User: The target is an XRE family transcriptional regulator from Paenibacillus mucilaginosus.

Target sequence: MVGVKKAVIKKEVLLSEMKRKKVLSMKELASNTGISQSTLSLIMNGKRSPGSKVIGSMIAYFECSFERLFFYDTPLTKVNNK

Starting antibody Fv, numbered sequentially along each chain: VH: QVQLKESGPGLVAPSQSLSITCTVSGFPFEYYDFHWVRQPPGKGLEWLGVIEKGGSTSYNSALMSRLSINRDNSKSQVFLKLNSLQTDDTAIYYCARLRPGGGKAGDYWGQGTLVTVSA VL: DIQMTQSPASLSASVGETVTITCRASENINNKLAWYQHKQGKSPQLLVYNANKLAEGVPSRFSGSGSGTQFSLKINSLQPEDFGSYYCQHYSSSPFTFGGGTKLEIK

Computed backbone of the complex, before any changes:
């Protein structure tokens, strides 16, 4: 089975960018980005990986690079643990 | 980690065509625009063109009759083609990713690939 | 095409000095200007975008200023790693041309 890269949000960075944009709640973020509140909740709780549309919407809204808000989780990270 | 890498032919004869591929990783390719830039030996940087995420292009006006830029989202690749090569097309060729919210500023650059046009 | 006149073409300075490099555009480009550092054997690195915004990871001793047609890059307290070439680029309208460059050398 080939490993699939999954995007993971950097929660503390998201909160910092929301503060900079004066976005005070996840409800307000959902409204401003067009991402559903339930999708945001699942992503913040680690129950869903952000998909292509979520990533694109956040990059566009915050005007920041992918690597500012996200990283790719690699399923093989522990294989070469020394 | 963001990576861009140019791959080109090294040595090419005059009148032939140049093809260079920029392969990227570490970010979702489909959401980014890219520059192509070159530096001839002993000279400054020369902008060649840009390709936007939707496929729209703009080119250096002096080169546009010979130049084309394309992208393939499925391969995370950007392509440069320059026809009717002359010796003054000898340069290091770079691809660069455009920063979101940074206008058209290039925030990450490849290491560059030297192309020598010589008989 | 918009012409970018960069000056000086070369500059000698010592570690610890402060230097200023300028770019002048042939027509108004508002704030649509970037500054890059290019060291021999390396790829260019973004320093400043939109005239005065410092790129991620760039030391605060670098700063950009200006708008319209006159722009400056200032480097406070030069470090050994700051020697190399510097370029401005506009992106007001295509083509997105570079200035001629400034070579910053150790004195």
């Amino acid at each position: 089975m080939v490993g699939v890269k999954k995007a993971v949000i950097k929660k503390e960075v998201l909160l910092s960018e929301m503060k900079r944009k004066k976005v005070l709640s996840m409800k307000e973020l959902a409204s401003n980005t067009g991402i559903s509140q339930s999708t945001l909740s699942l992503i913040m709780n680690g129950k869903r990986s952000p998909g292509s549309k979520v990533i694109g919407s956040m990059i566009a809204y915050f005007e920041c690079s992918f690597e500012r808000l996200f990283f790719y989780d690699t399923p093989l990270t522990k294989v070469n643990n020394k | 980690q963001v990576q861009l890498k140019e791959s080109g032919p090294g040595l090419v004869a005059p009148s032939q065509s140049l093809s260079i591929t920029c392969t990227v990783s570490g970010f979702p390719f489909e959401y980014y625009d890219f520059h192509w830039v070159r530096q001839p030996p002993g000279k400054g940087l020369e902008w060649l063109g840009v390709i936007e995420k939707g496929g729209s292009t703009s080119y250096n006006s002096a080169l546009m009759s010979r130049l084309s830029i394309n992208r393939d989202n499925s391969k995370s690749q950007v392509f440069l083609k320059l026809n009717s090569l002359q010796t003054d097309d000898t340069a290091i060729y770079y691809c660069a990713r455009l920063r979101p919210g940074g206008g058209k500023a290039g925030d990450y650059w490849g290491q560059g690939t030297l192309v020598t046009v010589s008989a | 095409d918009i012409q970018m006149t960069q000056s000086p073409a070369s500059l000698s300075a010592s570690v610890g000095e402060t230097v200023t490099i300028t770019c002048r555009a042939s027509e108004n480009i508002n704030n649509k200007l970037a500054w890059y550092q290019h060291k021999q054997g390396k790829s260019p690195q973004l320093l400043v975008y939109n005239a005065n915004k410092l790129a991620e990871g760039v030391p605060s001793r670098f700063s950009g200023s200006g708008s319209g047609t006159q722009f400056s890059l200032k480097i406070n307290s030069l470090q050994p790693e700051d020697f190399g070439s510097y370029y401005c680029q506009h992106y007001s309208s295509s083509p997105f041309t570079f200035g001629g460059g400034t070579k910053l050398e150790i004195k």

Advisor: Every effect described here rests on a model's scoring of a predicted interface, so structures and outcomes alike are computed, not measured.

User: What happens with VH R99Y and Y108H together, both in CDR-H3?

Advisor: The pair is predicted to weaken binding. In the starting design, VH Arg99 grazes the target's Glu63 and Ser65, and VH Tyr108 grazes its Glu67. The variant cannot be placed confidently, so its contacts are unknown. Losing a positive charge near a glutamate may matter, but the two effects cannot be separated. The starting design remains the running best.

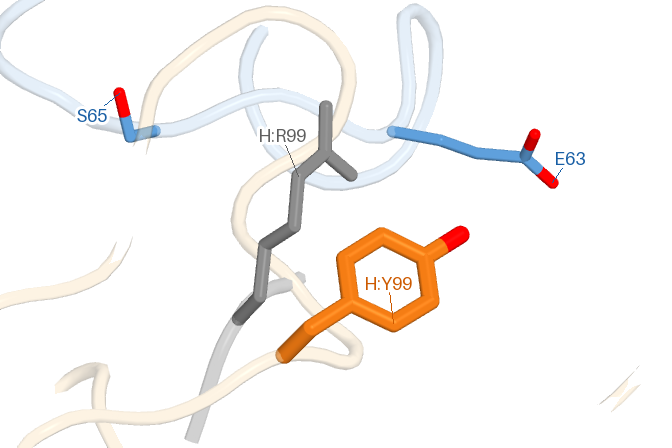
VH R99Y near target Glu63 and Ser65, with the old side chain gray, the new one orange and target residues blue. Here and below, any dashes link polar atoms that lie close in one sampled model; the text follows the consensus of the predictions, so the two can differ.

User: What about VH G101Y, in the same loop?

Advisor: It is inferior by the score and is dropped. VH Gly101 makes only glancing contact with target Glu63, and the tyrosine variant has no reliable pose. A bulky ring may crowd this spot or restrict a backbone that needs glycine's flexibility.

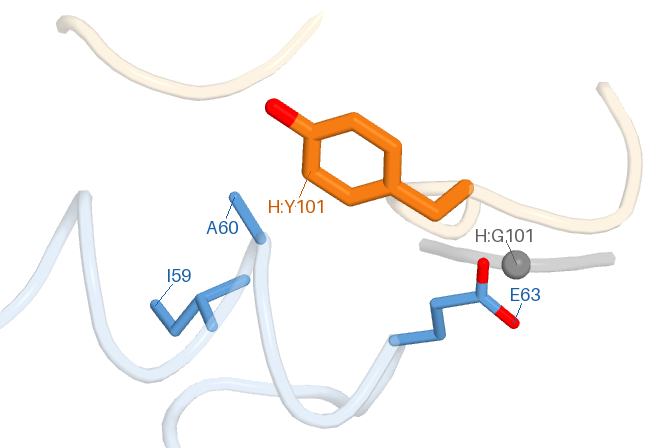
VH G101Y with target Ile59, Ala60 and Glu63.

User: And VH Y108L on its own?

Advisor: This is predicted to be neutral, so the running best stays. Leucine gives up the tyrosine's marginal contact with target Glu67. Elsewhere, VL Glu56 gains a hydrogen bond to target Ser65 and packs against target Arg68, while VH Arg97 and Pro100 lose their contacts with Ser65. VH Asp107 also no longer sits close to the like charge of Glu67. These gains and losses may cancel.

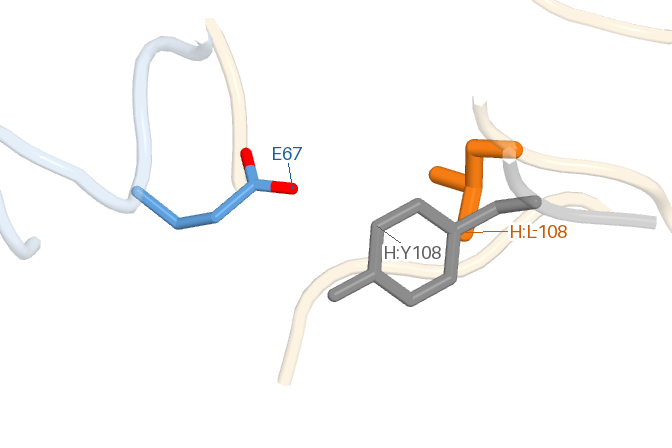
VH Y108L beside target Glu67.

User: How does VH P28G, in CDR-H1, fare?

Advisor: It is predicted to destabilize the complex and is not kept. VH Pro28 packs against Phe66, on a target helix, whereas the glycine variant has no dependable placement. Proline offers both a nonpolar ring and a rigid backbone, and losing either could explain the result.

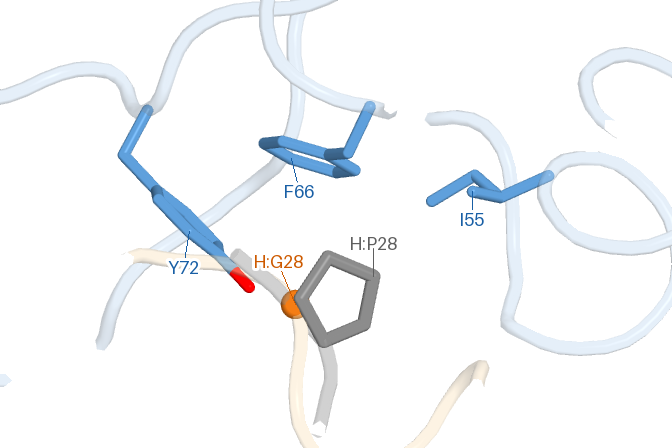
VH P28G with target Ile55, Phe66 and Tyr72.

User: What does VH Y32R do?

Advisor: The mutation is predicted to be deleterious, so tyrosine stays. In CDR-H1, Tyr32 hydrogen-bonds to the backbone of target Phe66. The model cannot settle on a pose with arginine. Although it can donate hydrogen bonds, its flexible, charged side chain is probably a poor substitute for a ring holding a hydroxyl beside a hydrophobic residue.

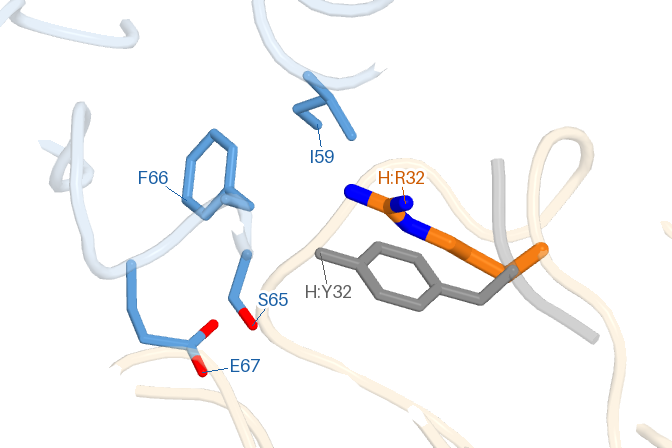
VH Y32R laid onto the earlier design's pose, with target Ile59, Ser65, Phe66 and Glu67.

User: And VH Y31F, next door?

Advisor: It is predicted to strengthen binding and becomes the running best. VH Tyr31 hydrogen-bonds to target Ser52, including its backbone, and packs against Ser52 and Gly56. Phenylalanine cannot make those bonds, but keeps the packing and extends it to target Ile55. VH Arg97 also loses its hydrogen bond to target Ser65. Better aromatic packing along this helix plausibly outweighs the lost bonds.

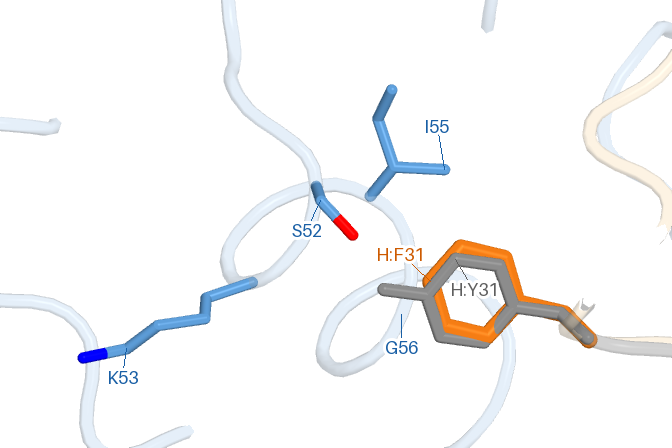
VH Y31F with target Ser52, Lys53, Ile55 and Gly56.

User: What if VH P28Y and Y32H are added to that design?

Advisor: Together they are predicted to weaken binding greatly, and both are discarded. They replace two CDR-H1 contacts with target Phe66: the proline's packing and the tyrosine's backbone hydrogen bond. No trustworthy pose emerges. Tyrosine may be too large at 28, or histidine too short at 32, but neither can be singled out.

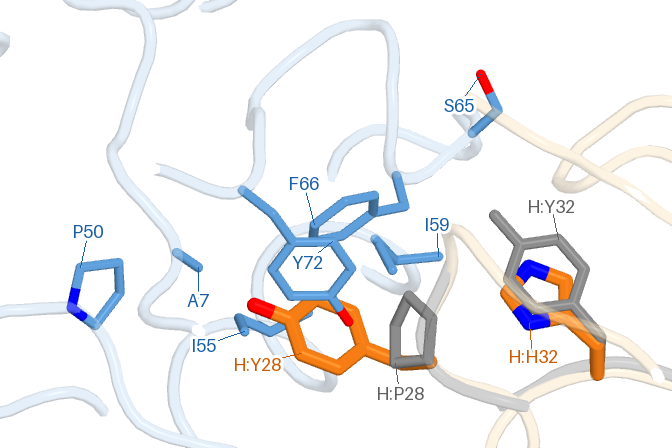
VH P28Y and Y32H laid onto the earlier design's pose, with target residues including Ile55, Ile59 and Phe66.

User: How about VH F27Y?

Advisor: It is far inferior by the score and is set aside. VH Phe27, in CDR-H1, packs against target Phe66, while the tyrosine variant's placement is uncertain. The only addition is a hydroxyl, which suggests that the site lacks room or a polar partner for it.

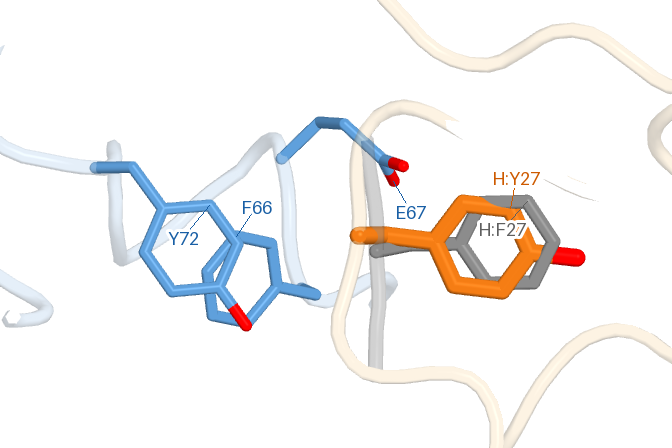
VH F27Y with target Phe66, Glu67 and Tyr72.

User: What is the effect of VL N30G, in CDR-L1?

Advisor: Predicted binding is essentially unchanged, and the mutation is not carried forward. Neither asparagine nor glycine makes a lasting contact with the target here, consistent with a position outside the interface.

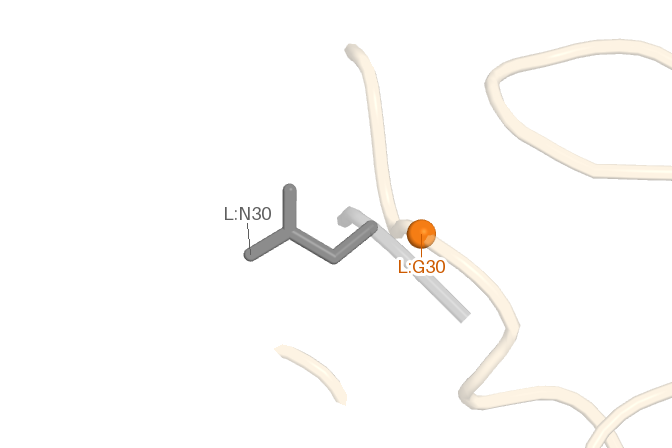
VL N30G, with no target residue close enough to be drawn.

User: And VH F29S, back in CDR-H1?

Advisor: This one is predicted to be beneficial and joins Y31F in the running best. Neither phenylalanine nor serine steadily touches the target, so direct contacts do not explain it. VH Val2, in the framework, regains packing against target Glu67 that the starting design had. The smaller residue may let the loop and its neighbors settle differently.

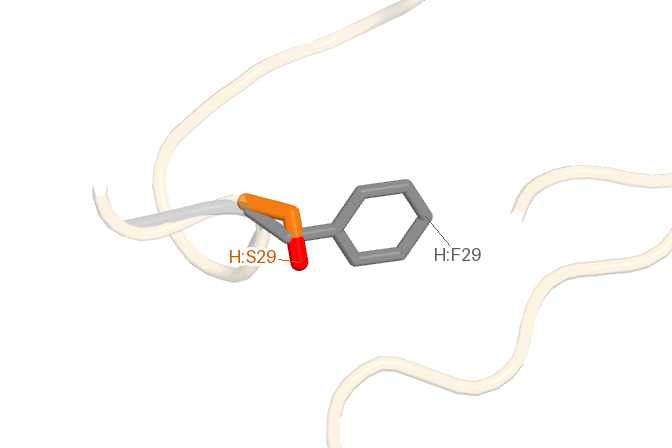
VH F29S, with no target residue near enough to show.

User: What comes of VH F27M?

Advisor: It is predicted to destabilize the complex severely, so VH Phe27 stays. Methionine still packs against target Phe66, and the mere presence of that contact is evidently not enough. Taken with F27Y, this suggests that the site needs the shape of a flat, wholly nonpolar ring.

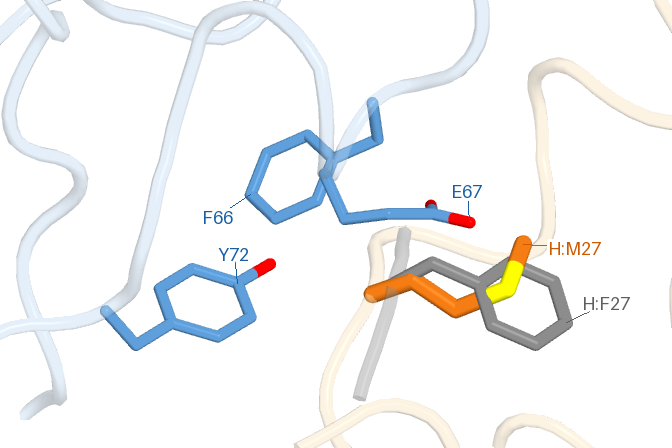
VH F27M with target Phe66, Glu67 and Tyr72.

User: What about VH R99H?

Advisor: The running best is superior by the score and stands. VH Arg99 brushes Glu63 in a target loop, whereas histidine makes no consistent contact. Being shorter and mostly uncharged, it probably offers less attraction to the glutamate.

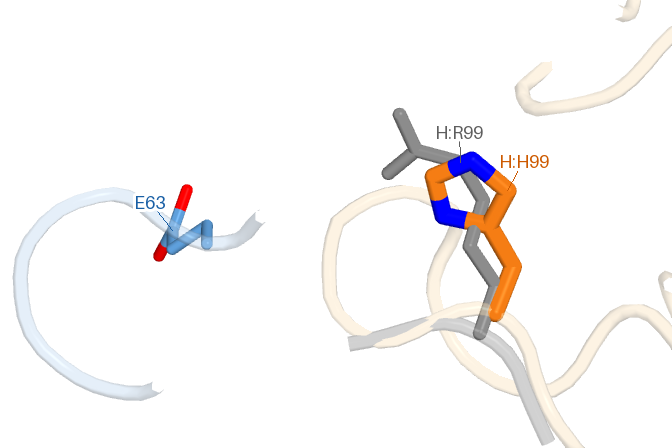
VH R99H near target Glu63.

User: How does VH R97G turn out?

Advisor: It is predicted to be strongly deleterious and is rejected. VH Arg97, at the base of CDR-H3, forms a salt bridge with target Glu67. Glycine cannot supply that pairing, and the variant has no reliable pose. The lost charge is a likely cause, though a looser loop could contribute.

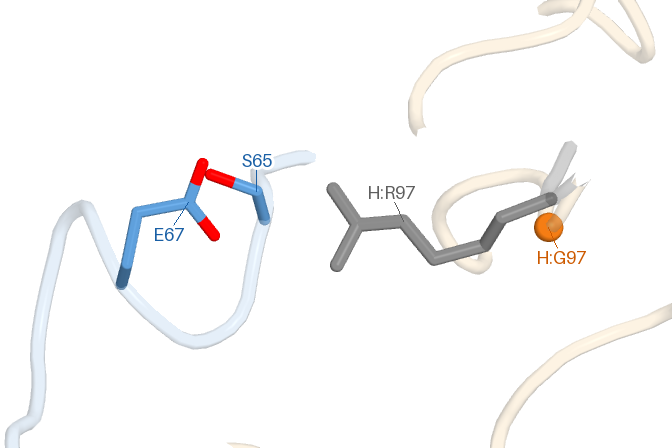
VH R97G with target Ser65 and Glu67.

User: And VH R99L?

Advisor: Leucine is predicted to weaken binding, so arginine is retained. The light contact with target Glu63 disappears, and nothing steady replaces it. As with histidine, the result suggests that a long, positive side chain is useful near this acidic residue even when the two hardly meet.

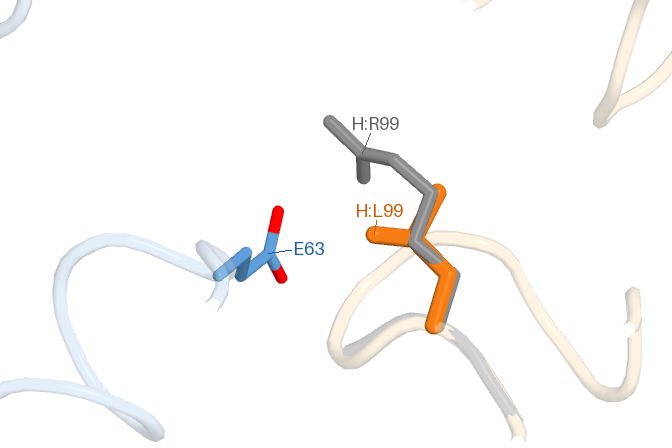
VH R99L near target Glu63.

User: What do VH F31W and Y108K do together?

Advisor: They are predicted to stabilize the complex, and both enter the running best. By now VH Phe31 packs against target Ser52, Ile55, Gly56 and Ile59. Tryptophan keeps the packing on Ser52 and Gly56, gives up the isoleucines and hydrogen-bonds to Ser52, including its backbone. Neighboring VH Glu30 gains a hydrogen bond to Ser52 as well.

VH Lys108, like the tyrosine before it, only skims target Glu67. An indole that both packs and donates a hydrogen bond may suit the helix, and lysine's charge may suit the glutamate, but neither mutation is tested alone.

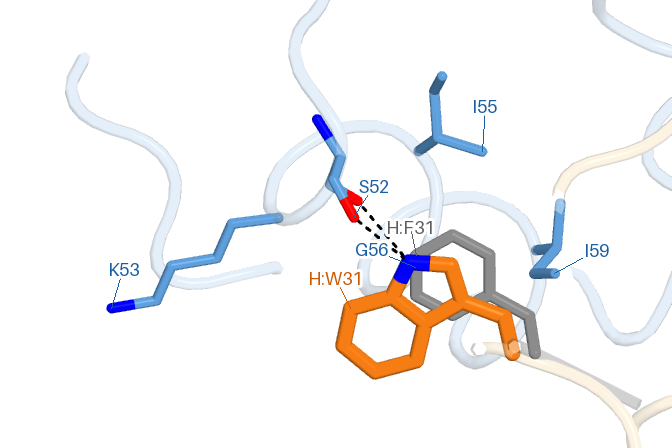
VH F31W with target Ser52, Lys53, Ile55, Gly56 and Ile59.

User: What happens with VH R97S?

Advisor: A large loss of binding is predicted, and the running best is unchanged. Serine is too short and lacks the charge to replace the arginine's salt bridge with target Glu67, and the variant cannot be positioned with confidence. Since serine and glycine both fare so poorly, that ion pair is probably an anchor.

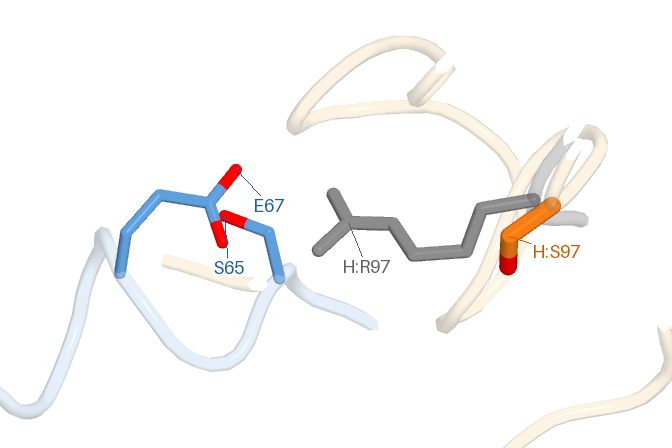
VH R97S laid onto the earlier design's pose, with target Ser65 and Glu67.

User: Which design is best overall?

Advisor: It is the one carrying VH F29S, Y31W and Y108K relative to the start, with VL unchanged. It is far superior to the starting design by the score, although its predicted interface is only moderately confident.

Final sequence: VH: QVQLKESGPGLVAPSQSLSITCTVSGFPSEWYDFHWVRQPPGKGLEWLGVIEKGGSTSYNSALMSRLSINRDNSKSQVFLKLNSLQTDDTAIYYCARLRPGGGKAGDKWGQGTLVTVSA VL: DIQMTQSPASLSASVGETVTITCRASENINNKLAWYQHKQGKSPQLLVYNANKLAEGVPSRFSGSGSGTQFSLKINSLQPEDFGSYYCQHYSSSPFTFGGGTKLEIK

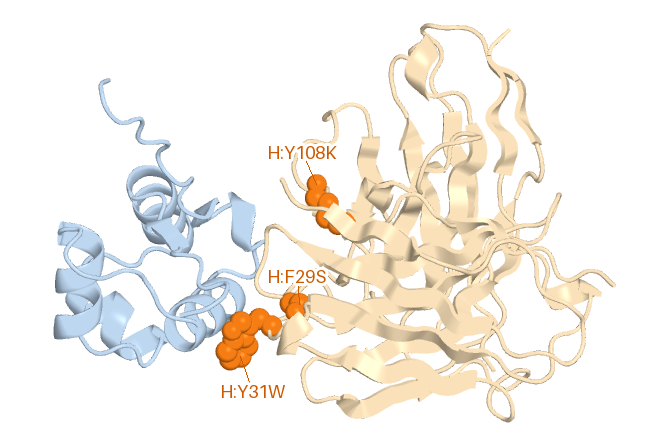
The whole final complex, with the target pale blue, the binder pale orange and side chains that differ from the start as orange spheres.

User: What does this target want from a binder?

Advisor: The predictions favor a VH interface built around the target's Phe66 and Glu67. Phe66 is met by a plain aromatic ring at VH Phe27, a compact proline at VH 28 and VH Tyr32, which packs against it and bonds to its backbone. Glu67 calls for the long, positive VH Arg97, with VH Val2 packing alongside. Arginine is also preferred at VH 99, where it hydrogen-bonds to the backbone of target Glu63 in the final model, while VH Pro100 rests on target Ile59 and Cys64.

At target Ser52 and Gly56, the predictions favor phenylalanine over tyrosine at VH 31, and tryptophan further still when paired with VH Lys108. Serine is preferred to phenylalanine at VH 29, probably indirectly, while VH 108 and VL 30 appear more tolerant.

The changes to avoid, by these predictions, are removing either CDR-H3 arginine, putting a hydroxyl or a flexible chain at VH 27, replacing VH Pro28 or Tyr32, and adding a bulky ring at VH Gly101.